The target is the activation domain protein of vitamin B12 dependent methionine synthase from Oscillospiraceae.

Target sequence: MVYFADITPHYDRSRIFRRLHIQPDTTAYRYAEAAFPALERTARQQLCMTHCYAVEEGAPPMGLPEVDRCRYRITCLSTCSESITKAISQLIDQGDFLEGYLLNDLVNEMLFDGSEQMNRQIAAAMKESNCHLTRRFSPGEQELDLEYQSVLLDAFRGIPSLSHVRLTESYMLYPEKSMLYLFGADCSNPEISVEHDCSKCSNTSCFFRSTEGPAACL

Starting minibinder sequence: MPDVDPEDLREENAEFIERANERSVEDLSENERRYVLGMLAFVKREGGRLSPREESMFQTAKRAVAEER

Predicted structure:
């Protein structure tokens, strides 16, 4: 079952400036600060982010014992439309490199923040069922080879609103501003129900049935 | 648009530029190369002129950034 999260992403401008070596009390800082509102408007208008996750009970083992022993496998996808990638590329192609890299980092911050907001919603929903998420696993990290992108993406197959998300020949996600990862939900540890499950009386089936597809990005 | 003097920008970044010159551009991190490219492109856009070393560094950084795409 695939669920769509309703997310308003946030960002930290100070962190963006630090990553790009834009130091306070400099000419570059004054320029970047003045340029940023227009870049933020571009991001808000063209980002069209989608955050969704697939919940599978009793999924076939994938060779990841920490996840394979769990009751649920939860595959997560966060993605932006091509339009924001094109906007970034246009700035760079016309020689506005600083503006292009500022917009690029802004979009990365918003995508990551939206993904983290969704992960917290998943964790809260699983806690209502007395289940707890494992750590995150991403293809291309030590525990999962990059080729596992195809296994994870398959959880979203046949969903028309996600049909633009694909893999390159090298197993990289397209559009570029996309994230694909998974959790297990471990329901075998009763100790956690006391501290964080005081609202345990509700069950997760109501939560999973309340979600809808993403709003139109038009 | 802020009023930016390219020479002020160069002076504020002189130590970074000198450090980048002493190291190969290929030894810079991705974000360092992006900063060098962005800063030098901005100097040129605002009517500044790059020294021969700065122009060489600009072209090397530009090529390196294009190759990471």
């Amino acid at each position: 079952m695939v669920y769509f999260a309703d997310i308003t992403p946030h960002y930290d401008r100070s962190r963006i400036f630090r990553r790009l070596h834009i130091q306070p009390d400099t000419t570059a800082y004054r320029y970047a600060e003045a340029a940023f509102p227009a870049l933020e408007r571009t991001a808000r208008q063209q980002l069209c982010m989608t955050h969704c996750y697939a919940v599978e009970e009793g999924a076939p083992p994938m060779g990841l014992p920490e996840v394979d022993r769990c009751r649920y496998r939860i595959t997560c996808l966060s993605t932006c439309s091509e339009s924001i990638t094109k906007a970034i590329s246009q700035l760079i192609d016309q020689g506005d490199f600083l503006e292009g890299y500022l917009l690029n980092d802004l979009v990365n911050e918003m995508l990551f923040d939206g993904s983290e907001q969704m992960n917290r919603q998943i964790a809260a929903a699983m806690k209502e069922s007395n289940c707890h998420l494992t750590r995150r696993f991403s293809p291309g990290e030590q525990e999962l080879d990059l080729e596992y992108q195809s296994v994870l993406l398959d959880a979203f197959r046949g969903i028309p609103s996600l049909s633009h998300v694909r893999l390159t020949e090298s197993y990289m996600l397209y559009p570029e501003k996309s994230m694909l990862y998974l959790f297990g939900a471990d329901c075998s540890n009763p100790e956690i129900s006391v501290e964080h499950d005081c609202s345990k009386c509700s069950n997760t089936s109501c939560f999973f049935r309340s979600t809808e597809g993403p709003a139109a990005c038009l | 648009m802020p009023d930016v003097d390219p020479e002020d920008l160069r002076e504020e970044n002189a130590e970074f530029i000198e450090r980048a010159n002493e190291r190969s551009v290929e030894d810079l991190s991705e974000n360092e190369r992006r900063y060098v490219l962005g800063m030098l492109a901005f100097v040129k856009r605002e009517g500044g002129r790059l020294s021969p070393r700065e122009e060489s560094m600009f072209q090397t950084a530009k090529r390196a950034v294009a190759e990471e795409r």

All structures and effects described here are predictions from a structural model, plausible but not verified by measurement.

## Neighbors on helix 2

What does R34->K + Y35->R do to the starting binder? The mutant is predicted to bind much more tightly and becomes the best design so far. K34 keeps the contact with target Y101 and adds target L20. R35 gives up L20 but stays against target H21, now hydrogen bonding to its backbone. That bond may help anchor the helix, though either substitution could be responsible.

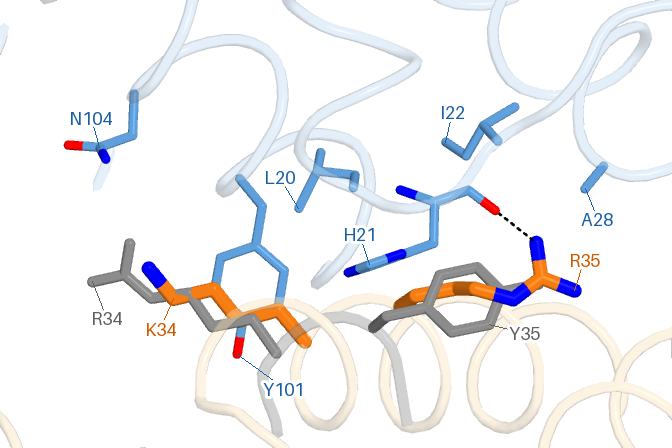
Y35->R and R34->K near target L20, H21 and Y101, with old side chains in gray, new ones in orange and target residues in blue. Here and below, any dashes link polar atoms that lie close in one sampled model; the text counts only contacts that most of the models share.

## Positions 1 and 45

How does the binder respond to M1->Q + R45->H? Predicted affinity decreases sharply. M1 lies against target Y31, A34 and A35, while R45 hydrogen bonds to Y31 and forms salt bridges with target D96 and E99. Neither replacement holds a lasting contact. Histidine, shorter and mostly uncharged, is probably a poor partner for the two acids.

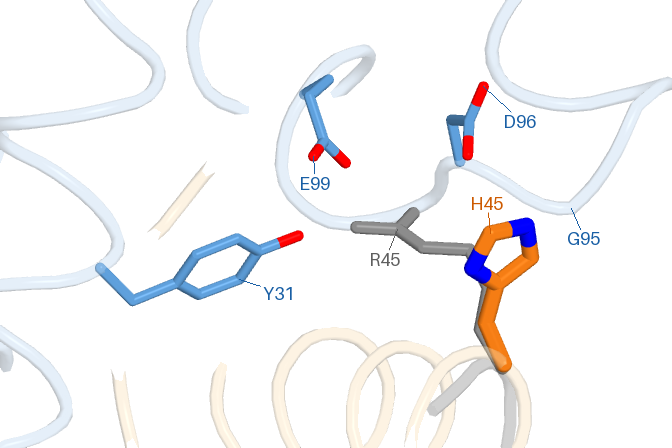
R45->H beside target Y31, D96 and E99.

## Two aromatic rings

What happens with M39->F + R45->Y? The pair is predicted to destabilize the complex severely. In the best design so far, M39 touches target I22, A28, Y31 and L98. The mutant cannot be placed reliably, so its contacts are unknown, but tyrosine lacks the positive charge that R45 offers target D96 and E99.

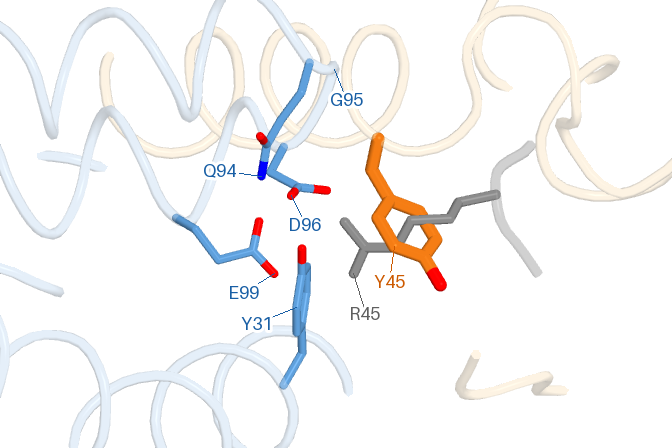
R45->Y, overlaid on the earlier design's pose, near target Y31, D96 and E99.

## Positions 31 and 42

Does N31->D + F42->L make a difference? Predicted affinity increases, and both substitutions are carried forward. Each position keeps its partner: binder D31 meets target R19, and binder L42 meets target Y31. A negative charge may suit the arginine, and leucine may fit more easily beside the tyrosine. Elsewhere the binder gains a few contacts and sheds others, leaving the source of the gain uncertain.

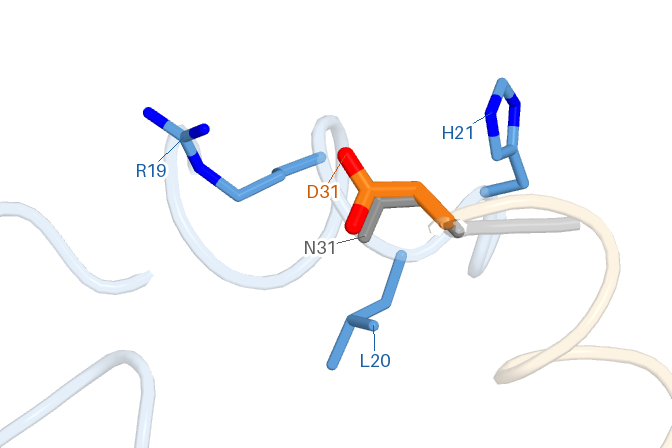
N31->D near target R19, L20 and H21.

## The end of helix 1

What is the effect of E22->R + R23->K? This mutant is predicted to bind more weakly than the best design so far. Neither position has a persistent target contact before or after, so direct interactions do not explain the result. Replacing an acid with a base could act indirectly, through the binder's charge or shape.

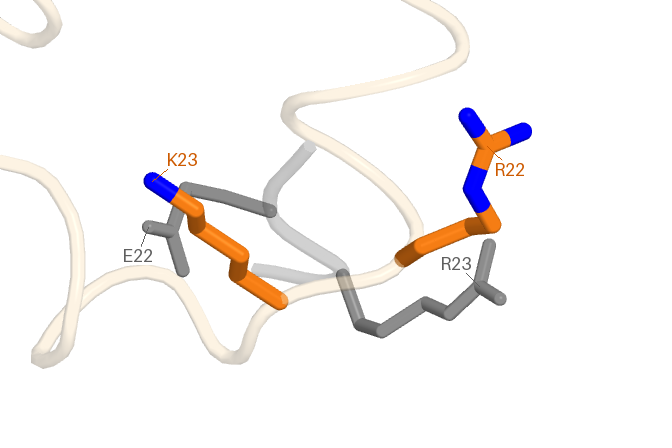
E22->R and R23->K, with the old binder overlaid on the new pose and no target residue close enough to draw.

## Early in helix 2

How does E32->S + K34->Y fare? It is predicted to be very harmful. Serine loses the contact that binder E32 makes with target H21, and Y34 touches only target Y101, where lysine also reaches target L20. Both substitutions thin the binder's coverage of L20 and H21, which may account for the decline.

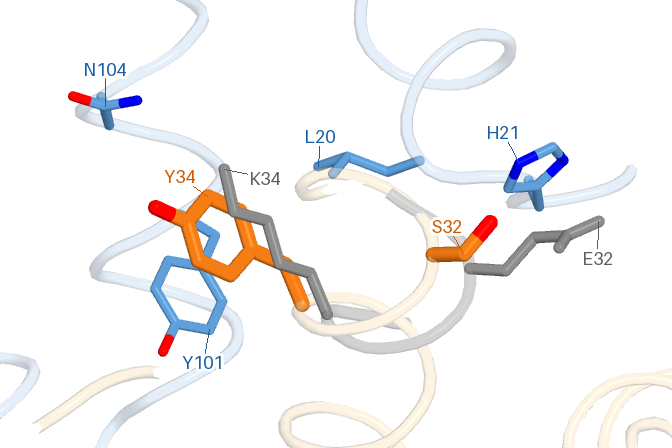
K34->Y and E32->S near target L20, H21 and Y101.

## Positions 19 and 32

And R19->Y + E32->T? The mutant is predicted to bind far more weakly. Binder position 19 has no regular target partner with either side chain, while T32 loses target H21 and the binder shifts its pose. Both short replacements for E32 lose that contact, suggesting that glutamate's reach or charge matters, though neither is tested alone.

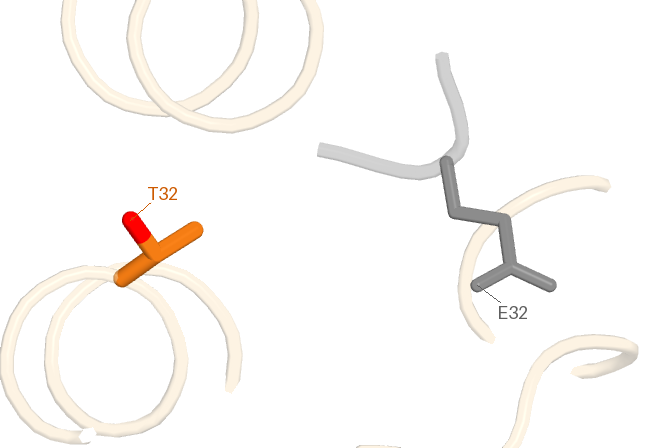
E32->T, with the old binder overlaid on the new pose and no target residue near enough to show.

## The middle of helix 2

What follows from L37->D + M39->A? Predicted affinity decreases steeply, and the model finds no dependable pose. Beforehand, binder L37 rests on target F97 and Y101, and binder M39 on target A28 and L98. Aspartate would bring a charge up to those aromatic rings and alanine would remove nonpolar surface, so either could be costly.

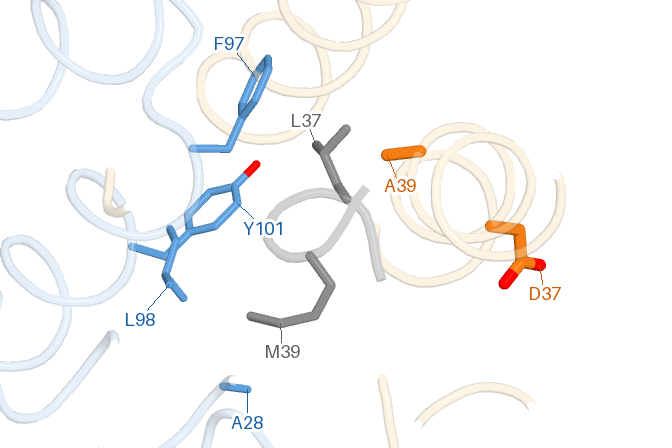
L37->D and M39->A, overlaid on the earlier design's pose, with target A28, F97, L98 and Y101.

## Positions 31 and 45

Where does D31->E + R45->P lead? It is predicted to destabilize the complex greatly, leaving the binder's placement uncertain. Glutamate preserves the charge of D31, the partner of target R19. Proline is the likelier culprit, since it tends to disrupt helices and cannot form salt bridges with target D96 and E99.

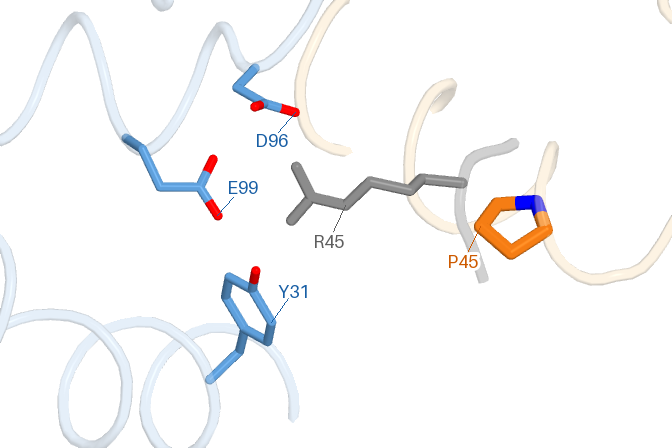
R45->P, overlaid on the earlier design's pose, beside target Y31, D96 and E99.

## Positions 19 and 41

What about R19->Y + A41->N? This combination is predicted to bind much more weakly. N41 keeps alanine's contact with target F97 and adds a hydrogen bond to the backbone of target G95, while binder Y19 again finds no stable partner. These contacts do not explain the loss. Stripping water from an amide beside F97 may cost more than the bond returns, or Y19 may disturb helix 1.

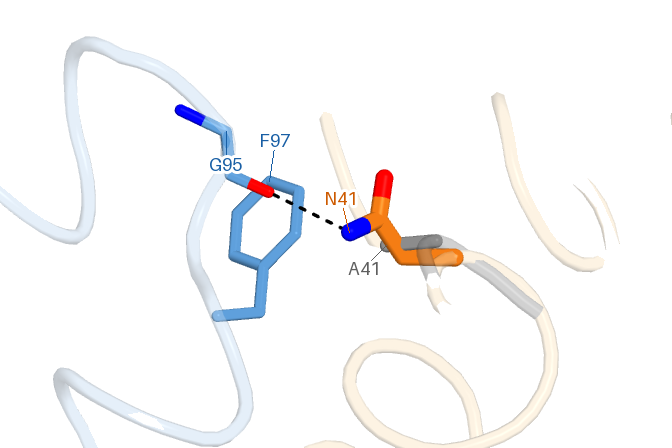
A41->N beside target G95 and F97.

## Along helix 1

How does D8->H + F16->L affect binding? The pair is predicted to be strongly harmful. In the best design so far, D8 touches target T27 and F16 touches target H21. The mutant has no trustworthy pose, so it is unclear whether the trouble lies in these contacts or within the binder itself.

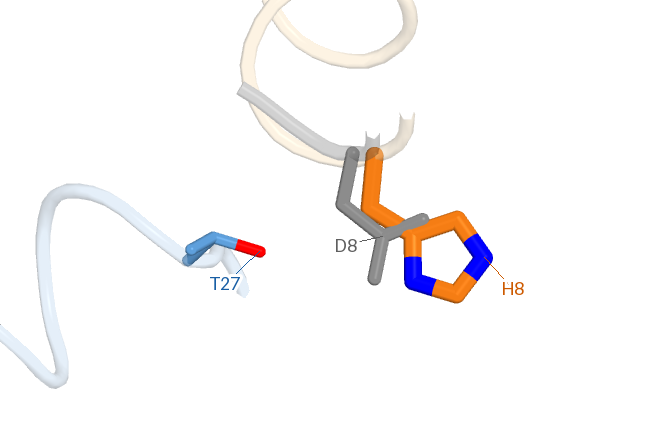
D8->H next to target T27.

## Three acidic positions

What comes of E12->D + D31->N + E46->M? Predicted affinity decreases substantially. Binder D12 keeps its contacts with target T26 and T27, including the hydrogen bonds to T27, but lacks glutamate's bond to the backbone of target A28. Binder N31 loses its charge and only grazes target R19, and M46 merely brushes target Y31. Shorter reach at 12 and lost attraction at 31 are both plausible causes.

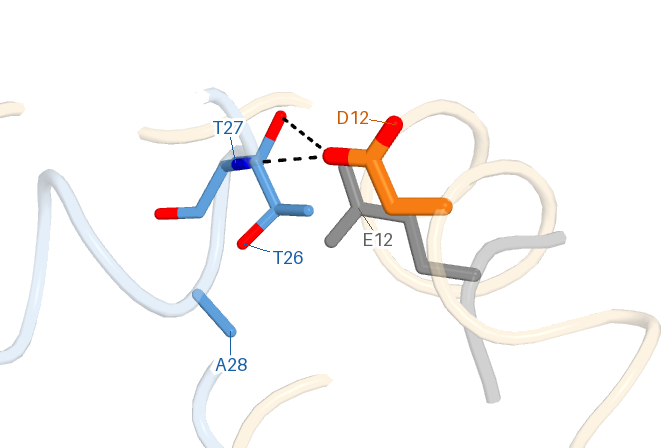
E12->D with target T26, T27 and A28.

## Leucine and phenylalanine

How does the complex take L42->F + F58->L? The exchange is predicted to destabilize it markedly. Binder position 42 touches target Y31 either way, but on helix 3, L58 scarcely reaches target F97, which F58 rests against. Losing that aromatic contact may hurt, as may undoing the earlier F42->L.

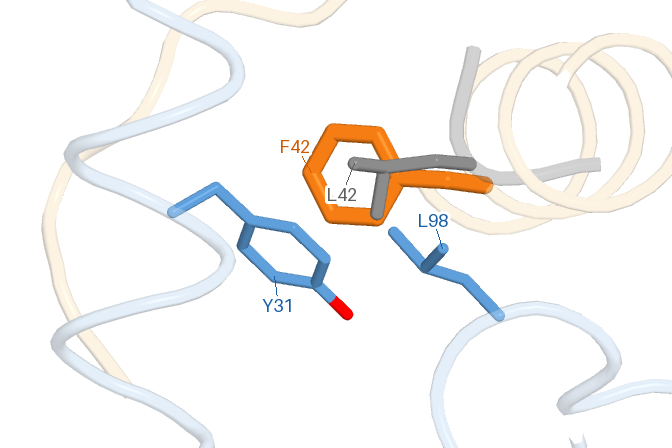
L42->F near target Y31 and L98.

## Positions 21, 38 and 45

What does N21->A + G38->M + R45->K bring? The mutant is predicted to bind more tightly and becomes the best design so far. Binder G38 hardly meets the target, whereas M38 reaches target L20, F97, L98 and Y101. K45 preserves the hydrogen bond to target Y31 and the salt bridges to target D96 and E99. Binder A21 has no lasting contact, and binder R69 now engages target S89, I92 and D93.

Filling a hydrophobic space with methionine is the most appealing explanation, although the three substitutions are not tested separately.

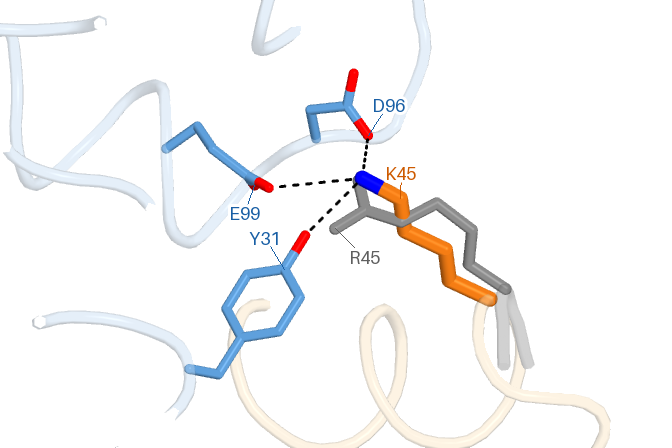
R45->K beside target Y31, D96 and E99.

## Positions 1, 29 and 39

Does M1->P + S29->T + M39->L change anything? It is predicted to be harmless but brings no clear gain, so it is not kept. Binder P1 retains target Y31 while losing A34 and A35, L39 lets go of target A28, and position 29 still has no steady partner. The lost contacts appear dispensable in this design.

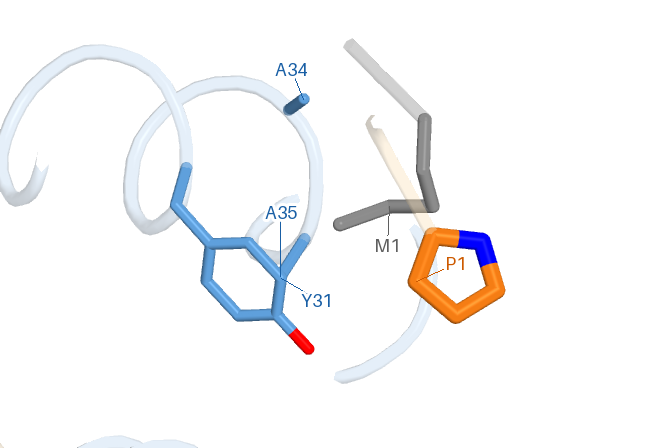
M1->P near target Y31, A34 and A35.

## Both ends of the chain

How about M1->P + A66->E? Predicted affinity stays about the same, and the best design so far stands. This time binder P1 touches target Y31 and A35, missing only A34, and position 66 makes no sustained contact as alanine or glutamate. Methionine again seems unnecessary at the first position.

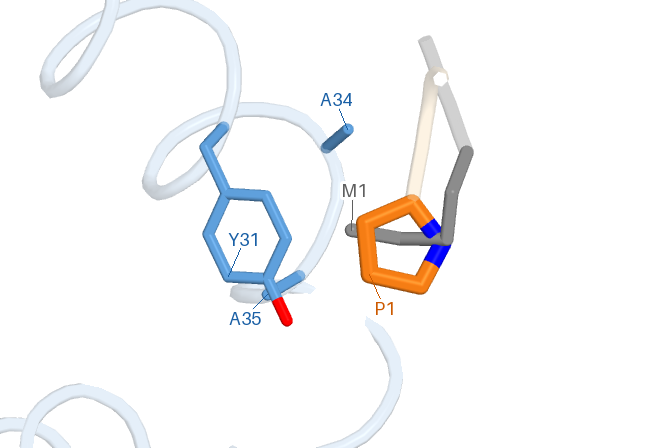
M1->P alongside target Y31, A34 and A35.

## Positions 2 and 12

What results from P2->T + E12->K? The mutant is predicted to bind far more weakly. T2 loses proline's contact with target A34, and K12 loses all of glutamate's contacts with target T26 and T27. Lysine cannot accept hydrogen bonds as a carboxylate does, which probably contributes. A new hydrogen bond from binder D8 to T27 does not make up the difference.

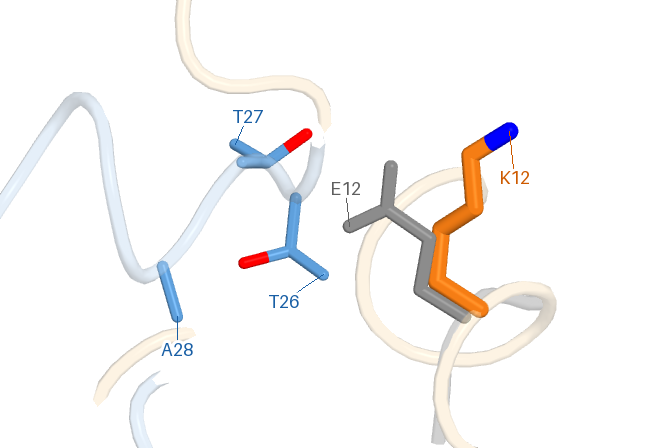
E12->K with target T26, T27 and A28.

## What this target wants

The best design overall carries N21->A + N31->D + R34->K + Y35->R + G38->M + F42->L + R45->K. It is predicted to bind much more tightly than the starting binder, with a confidently modelled interface.

Final sequence: MPDVDPEDLREENAEFIERAAERSVEDLSEDERKRVLMMLALVKKEGGRLSPREESMFQTAKRAVAEER

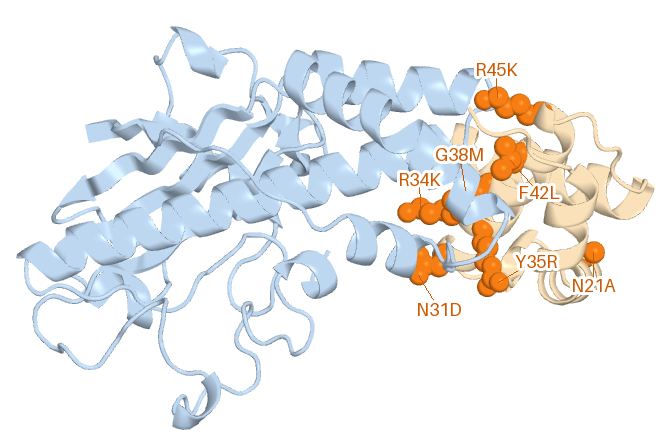
The final complex, with the target in pale blue, the binder in pale orange and side chains that differ from the start as orange spheres.

The predictions favor a binder whose second helix presents nonpolar side chains to target L20, F97, L98 and Y101. Binder M38 reaches all four, while L37, A41 and, from helix 3, F58 gather around F97. Nearby, binder L42 covers target Y31.

Around this patch, they favor specific polar partners. Binder position 45 calls for a long, positive side chain, lysine or arginine, to pair with target D96 and E99. Position 12 suits glutamate, which hydrogen bonds to target T27. Along target R19, L20 and H21, the preferred binder set is D31, E32, K34 and R35, although the two acids are not among the final model's steady contacts.

The predictions argue against removing the positive charge at binder position 45, shortening E12 or reversing its charge, placing polar groups at 37 or 41, and shrinking E32 or F58. Proline at 1 and leucine at 39 appear tolerated. Because every mutant combines substitutions, each of these single-position preferences remains an inference.